Mutating an antibody Fv against Q39962

The target is the protein with UniProt accession Q39962: DPTDGFTEVPLTEDNFVIQKPYDKPLNDRYSYKNGIRRLWVYENDKPFKVGSPTRPRTEIRIKGHDYSSGVWQFEGQVHVPEGTSGVTVMQVFGAVNKATALQLRVYNGDLKSYKSNSVATDIYNKWLRVNVIHKVGKGEITVFINGQQKLVVNDDGPAEHYFKCGVYAAPDGSSNYMESRWKNIKLYKSDNK

The starting Fv, numbered sequentially along each chain: VH: QVQLVQSGAEVKKPGASVKVSCKASGYTFTDYYYMAWVRQAPGQGLEWMGLIYPSGGSTWYAQKFQGRVTMTRDTSTSTVYMELSSLRSEDTAVYYCARDWSYGYYFDYWGQGTLVTVSS VL: EIVLTQSPDFQSVTPKEKVTITCQASQSIGDYLLWYQQKPDQSPKLLIKYASESFSGVPSRFSGSGSGTDFTLTINSLEAEDAATYYCQQYDSYPDLTFGGGTKVEIK

Structure prediction before any mutation:
Amino acid sequence: DPTDGFTEVPLTEDNFVIQKPYDKPLNDRYSYKNGIRRLWVYENDKPFKVGSPTRPRTEIRIKGHDYSSGVWQFEGQVHVPEGTSGVTVMQVFGAVNKATALQLRVYNGDLKSYKSNSVATDIYNKWLRVNVIHKVGKGEITVFINGQQKLVVNDDGPAEHYFKCGVYAAPDGSSNYMESRWKNIKLYKSDNK
Amino acid sequence: QVQLVQSGAEVKKPGASVKVSCKASGYTFTDYYYMAWVRQAPGQGLEWMGLIYPSGGSTWYAQKFQGRVTMTRDTSTSTVYMELSSLRSEDTAVYYCARDWSYGYYFDYWGQGTLVTVSS
Amino acid sequence: EIVLTQSPDFQSVTPKEKVTITCQASQSIGDYLLWYQQKPDQSPKLLIKYASESFSGVPSRFSGSGSGTDFTLTINSLEAEDAATYYCQQYDSYPDLTFGGGTKVEIK
């Protein structure tokens, strides 16, 4: 199991900061009911920051546990409804010369690293368990789907890092409406270096 | 290593203009980072002047500097510029460029500063 | 415009003693407050983000607290290298950012 050898880092609601279109109240793009966080955005929504040319998003930014060393793990279960495409649903944020070290994107029911390496197929309308391990000392990120290792990639150098999940319209085009649902979001830190 | 290297000190007369450069290295210049300009008069605090998004060149200026400040960039040299016109003695300051992380709202790397002295 | 008022303007403090610096906002800014350290002849360095979260590599003696309008930066046991001017900055009104006037800390 990908959590073997890891210690859970407790999270409270204060750790779940929602990045959303700057002109929308929270409940217009986010809900949390019965343990399920629903995050959605439209292609023509405003960016997160005023004046930014970046695409629209509604994402959980895990606050309070930014890291620049060690071995860290994100865990969560994601459900993507059919019709959502061209969207980032999970990220490892931070790199020396770019914003992100990893983006997991959905294209027509396939989960990919950016636009390339397939991680899972036929993902619509079911829950997937996602585990992402970042070994900063090795510059390495490993992705697990339903407990099975699917991808190992290099990060893009040392930075201050954090995890995000939700929906973020991809630069190459997206569906008009984008949604992901997340539950059981957890953060872990390894005792190993 | 991220580095922001600014142009050298300048001496200007009132009414002139100054253009300060800030060359970025160690990261993708056109990625998700704004470049801000912040100045500091001798013995005084920090004053935000504005910012530019290098990828598209969009700018936002503090109201105090509207009409006097112009920020530009050259993506081929990874350089941002700040030009301040109609200089007055109170514009004497150290001018800093600082990288604004578009997702974090904070300045994580600063240039070394450029002293601009305005005297008659 | 959101005005940040820092107190005191200046402190001279014996090594190993606690330093407390306050920043008061003219309106509520939630936890959208940052603290910077600026040593003589150097550019500012980020210490605290989100009012209370330490930036990477910042010594544990630095801590931030507060929300709304009243914020505090604390140095629990002052070291010689902590002699600097400290600035708060708000980003609640991004992109229109403002800084506090600064608090200079010297070693007695």

All structures and binding effects here are model predictions, and experiments might show otherwise.

1. Taken together, heavy-chain S102Y, Y103E and Y105W appear binding-neutral in the prediction. Neither this CDR-H3 mutant nor the starting Fv docks convincingly, so there are no reliable contacts to compare. The starting Fv remains the incumbent.

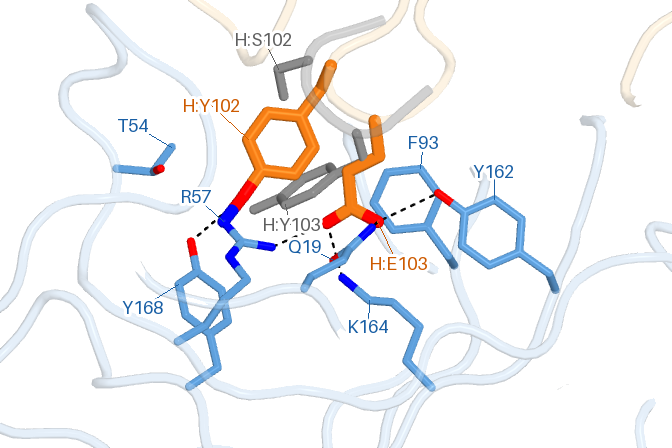
Heavy-chain Y103E and S102Y near target T54, R57 and K164, with old side chains gray, new ones orange and target residues blue. These views use one predicted model apiece and draw its polar contacts as dashes; the text goes by what most predictions agree on, which may be fewer bonds.

2. In terms of predicted binding, heavy-chain W101Y and Y106W in CDR-H3, with light-chain S56R in CDR-L2, are neither a gain nor a loss. The Fv's placement is still uncertain, and the incumbent stays.

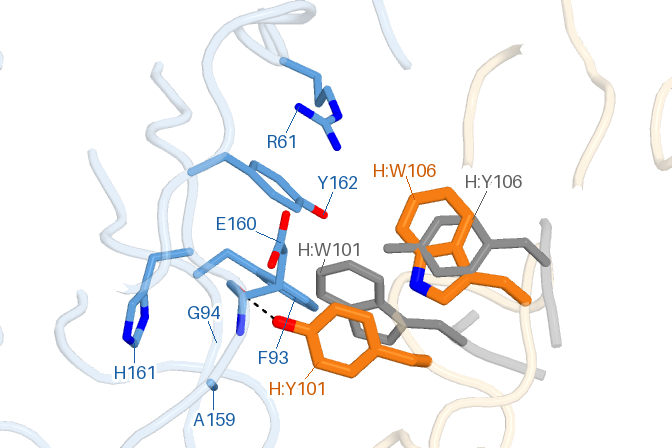
Heavy-chain W101Y and Y106W near target R61, F93 and Y162.

3. The heavy-chain Y103D and G104E mutant is predicted to bind about as poorly as the incumbent. Adding these carboxylates to CDR-H3 does not settle the Fv onto a site, and neither is kept.

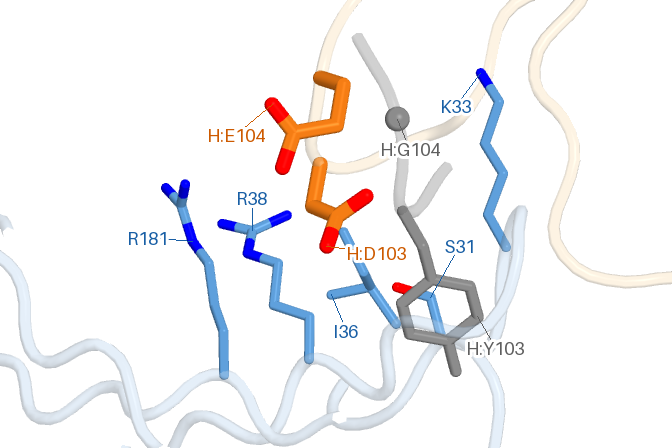
Heavy-chain Y103D and G104E near target K33, R38 and R181, with the old binder superposed on the new pose.

4. Combining heavy-chain S102Y, Y103D and Y106W greatly improves predicted binding, and a well-defined complex emerges. Heavy-chain D103 forms salt bridges with target R57 and K164 and hydrogen-bonds to Q19 and Y162, a basic, polar setting that suits a carboxylate. Heavy-chain Y102 lies against target T54, F93 and A99 and hydrogen-bonds to R57, while heavy-chain W106 only grazes target R61. Each mutation has appeared before in a set that brought no gain, so the combination seems to matter. This becomes the incumbent.

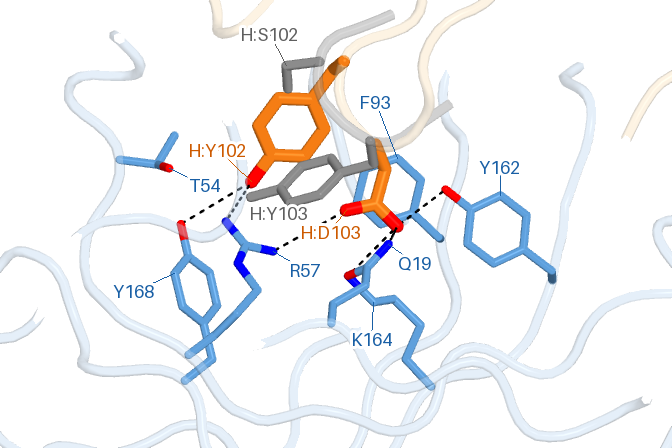
Heavy-chain Y103D and S102Y near target Q19, T54, R57 and K164.

5. As a set, heavy-chain T28S and Y53V with light-chain K49Y appear to strongly disfavor modelled binding, and the defined pose is lost. In the incumbent, light-chain framework residue K49 pairs with target D66 and E160, despite the nearby positive charge of R61. Tyrosine cannot replace those salt bridges. However, the mutant also removes the heavy-chain Y53 ring from target P53, so either loss could be responsible. Heavy-chain T28 only brushes target N97.

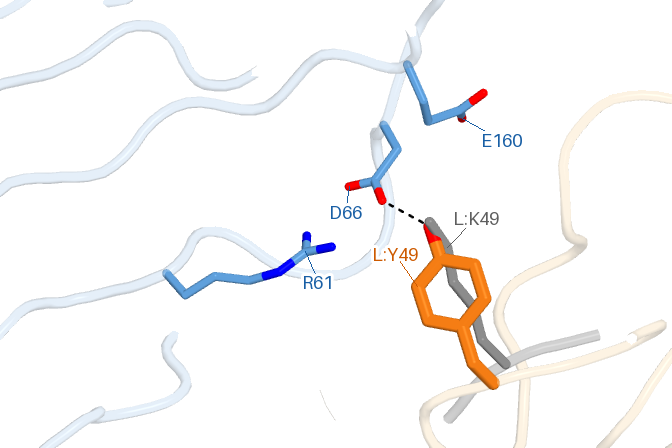
Light-chain K49Y near target R61, D66 and E160.

6. For predicted binding, heavy-chain W60S and Y105V with light-chain F55H and S56I are a large step backward, leaving no dependable pose. In the incumbent, heavy-chain W60 covers target G51, and heavy-chain Y105 meets target F48 and K49. Light-chain F55 rests against target E160, to which light-chain S56 hydrogen-bonds. Giving up so much aromatic surface along with a hydroxyl is a plausible cause, though no mutation can be singled out.

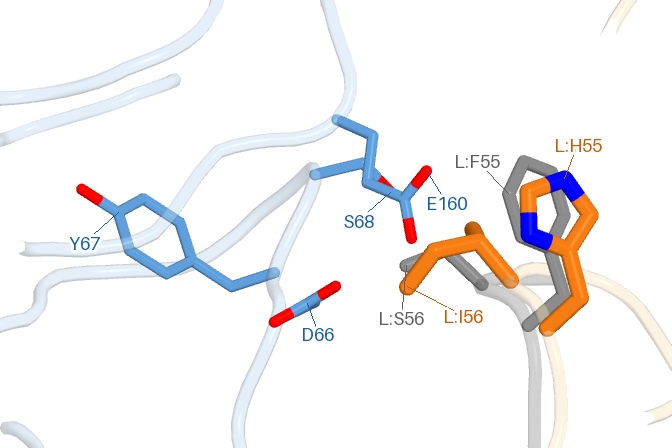
Light-chain S56I and F55H near target D66, S68 and E160.

7. The mutant with heavy-chain D100G, W101Y, G104D and Y109L, all in CDR-H3, is predicted to bind more tightly than the incumbent. The smaller ring at heavy-chain 101 keeps target F93, trades Y162 for A99, and loses a backbone hydrogen bond to K49. Heavy-chain G100 gives up a salt bridge to target K49, heavy-chain 104 retains its backbone hydrogen bond to that lysine, and heavy-chain 109 stays off the interface. Elsewhere, heavy-chain Y32 shifts from target T54 to K98 and A99. A better fit against that loop may contribute, but the contacts do not clearly explain the gain. All four mutations carry forward.

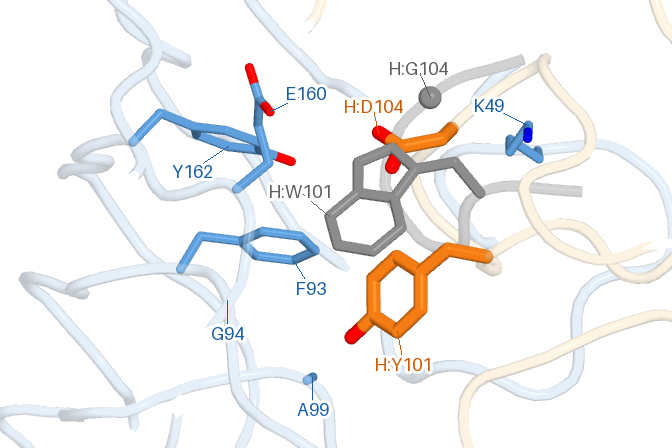
Heavy-chain W101Y and G104D near target K49, F93 and A99.

8. Taken together, heavy-chain Y101G, D103Y and Y105E are predicted to disfavor binding heavily, and the Fv no longer docks reliably. The mutant removes the rings that meet target F93, A99 and K49, along with the carboxylate that pairs with R57 and K164. Lost packing and lost charge pairing could both contribute.

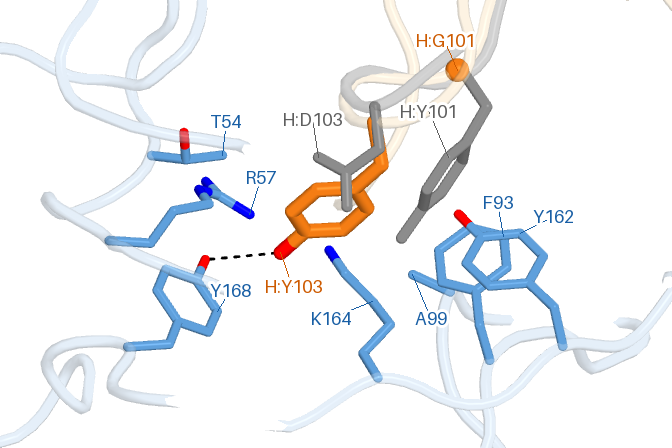
Heavy-chain D103Y and Y101G near target R57, F93, A99 and K164.

9. In computed binding, heavy-chain D103E, Y105W and W106Y are a large step back from the incumbent. Yet heavy-chain E103 keeps the salt bridges to target R57 and K164, heavy-chain W105 still meets target K49, and heavy-chain 106 loses only a glancing contact with target R61. The longer glutamate does approach target E59, suggesting some repulsion, but the contacts hardly account for so large a drop.

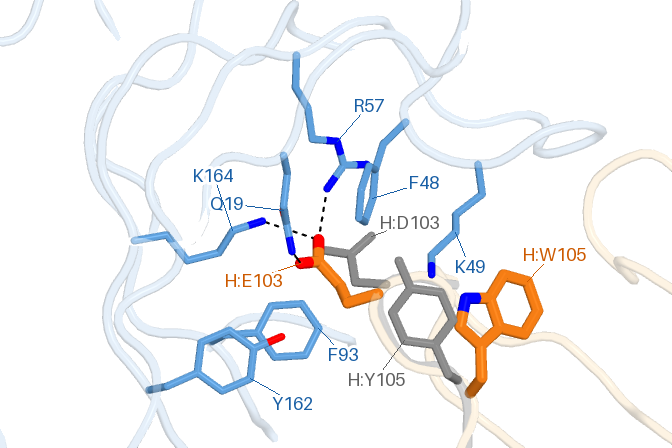
Heavy-chain D103E and Y105W near target K49, R57 and K164.

10. Introducing heavy-chain S55F, Y101F, D103Q and W106V with light-chain E53Q sharply reduces predicted binding and leaves the pose unresolved. Neutral glutamine at heavy-chain 103 cannot form salt bridges with target R57 and K164, making it a reasonable suspect. The other mutations alter residues touching target P53, F93, A99, R61 and G64, so the blame may be shared.

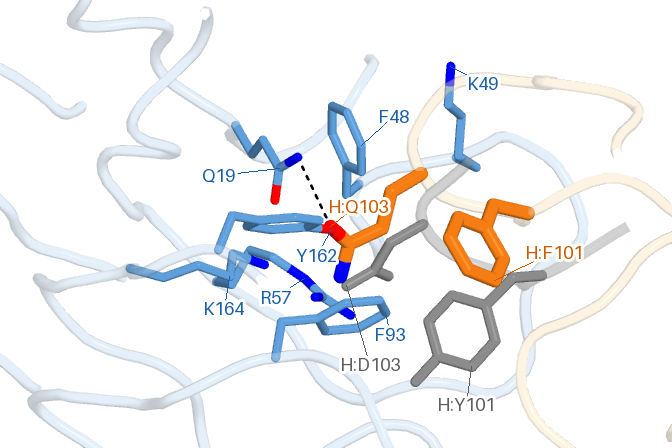
Heavy-chain D103Q and Y101F near target R57, F93 and K164.

11. The heavy-chain G26Y, Y101W, D103W and Y105I mutant is expected to bind far less tightly than the incumbent, and it has no settled pose. Tryptophan at heavy-chain 101 is accommodated in mutant 4, and heavy-chain G26 only skims target N97. Suspicion falls more on the bulky indole replacing the aspartate beside target R57 and K164, although losing the tyrosine against target K49 may also count.

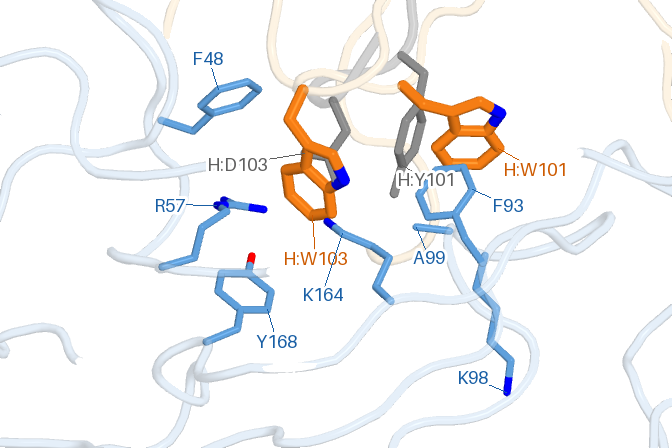
Heavy-chain D103W and Y101W near target R57, F93, A99 and K164.

12. As a pair, heavy-chain D104E and Y105G appear binding-neutral in the model. Heavy-chain E104 exchanges the backbone hydrogen bond to target K49 for a salt bridge with R61 and a hydrogen bond to Y162. Heavy-chain G105 has no ring to lay against target K49. These changes may roughly cancel, and the incumbent stays.

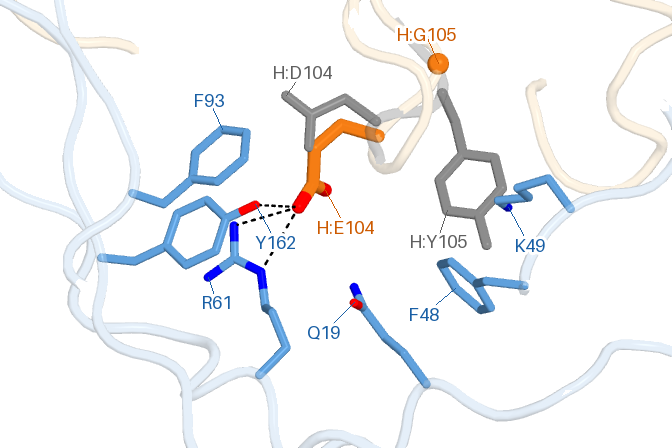
Heavy-chain D104E and Y105G near target K49, R61 and Y162.

13. In terms of predicted binding, heavy-chain D104E, Y105G and L109Y with light-chain S56R and S93Y improve on the incumbent. Heavy-chain E104 again hydrogen-bonds to target Y162. Light-chain R56 lies along target S68, where serine made a hydrogen bond, and keeps the backbone hydrogen bond to E160. Heavy-chain G105 and Y109 and light-chain Y93 make no persistent contact, while heavy-chain Y33 gains a hydrogen bond to the target A95 backbone and packing against A99. Comparison with mutant 12 suggests that the three additional mutations supply the gain, without showing which. All five are kept.

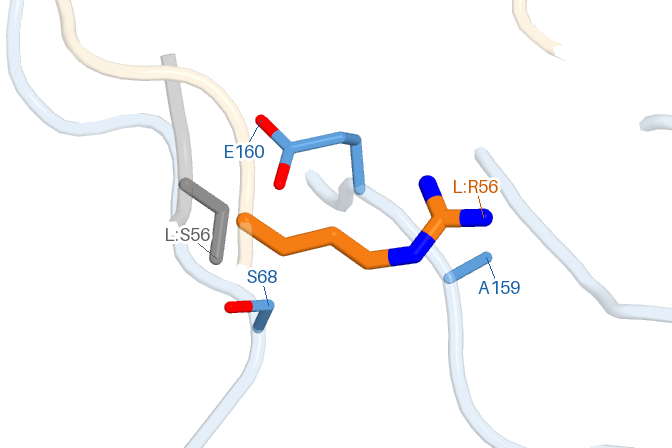
Light-chain S56R near target S68, A159 and E160.

14. Heavy-chain Y33W and F107M do essentially nothing to predicted binding. In CDR-H1, tryptophan still lies against target K98 and A99, but hydrogen-bonds to the backbone of N97 instead of A95, K98 and A99. Heavy-chain 107 has no lasting target contact with either side chain. This target loop seems to accept either ring, and the incumbent stands.

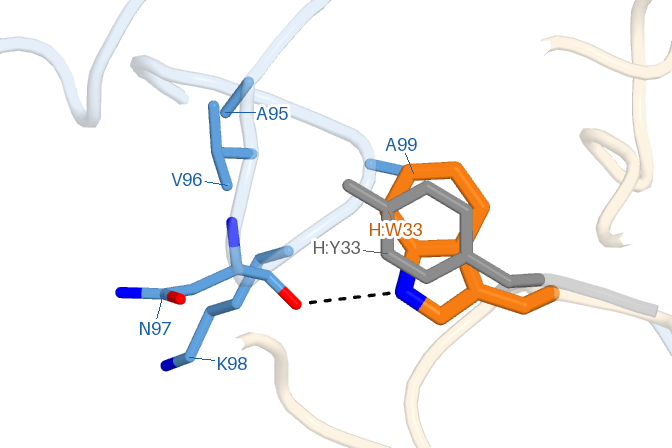
Heavy-chain Y33W near target A95, N97, K98 and A99.

The best design overall is mutant 13, predicted to bind far better than the starting Fv: VH: QVQLVQSGAEVKKPGASVKVSCKASGYTFTDYYYMAWVRQAPGQGLEWMGLIYPSGGSTWYAQKFQGRVTMTRDTSTSTVYMELSSLRSEDTAVYYCARGYYDEGWFDYWGQGTLVTVSS VL: EIVLTQSPDFQSVTPKEKVTITCQASQSIGDYLLWYQQKPDQSPKLLIKYASESFRGVPSRFSGSGSGTDFTLTINSLEAEDAATYYCQQYDYYPDLTFGGGTKVEIK

It carries heavy-chain D100G, W101Y, S102Y, Y103D, G104E, Y105G and Y106W, with light-chain S56R and S93Y.

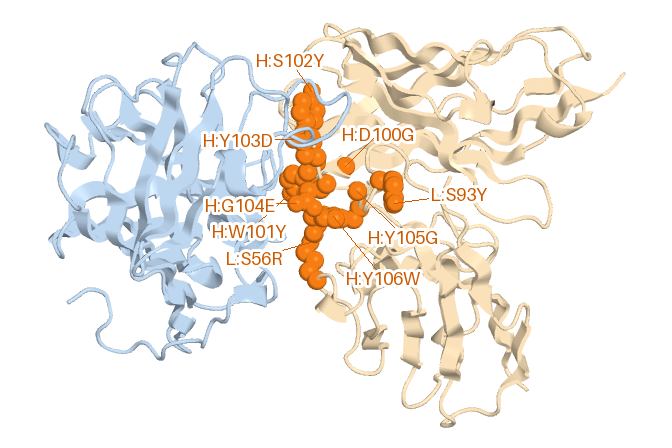
The final complex, with the target pale blue, the binder pale orange and side chains that differ from the start as orange spheres.

The predictions favor a CDR-H3 with a short acid next to aromatic rings. Heavy-chain D103 pairs with target R57 and, in the final complex, hydrogen-bonds to S52 and T54. Heavy-chain Y101 covers target F93, G94 and A99, and heavy-chain Y102 covers target P53 and T54. Heavy-chain 104 accepts either acid, and 105 can be glycine, at least alongside E104.

Around this core, the favored designs keep a hydrogen-bonding aromatic at heavy-chain 33 for the target's A95–A99 loop, and rings at heavy-chain 53 and 60 for target V50, G51 and P53. Light-chain K49 offers a positive charge to target D66 and E160, with light-chain F55 also resting against that glutamate.

The predictions argue against replacing heavy-chain D103, even with glutamate, and against removing light-chain K49 or the rings at heavy-chain 53 and 60 and light-chain 55. Each of those changes comes with other mutations, so its individual cost remains an inference.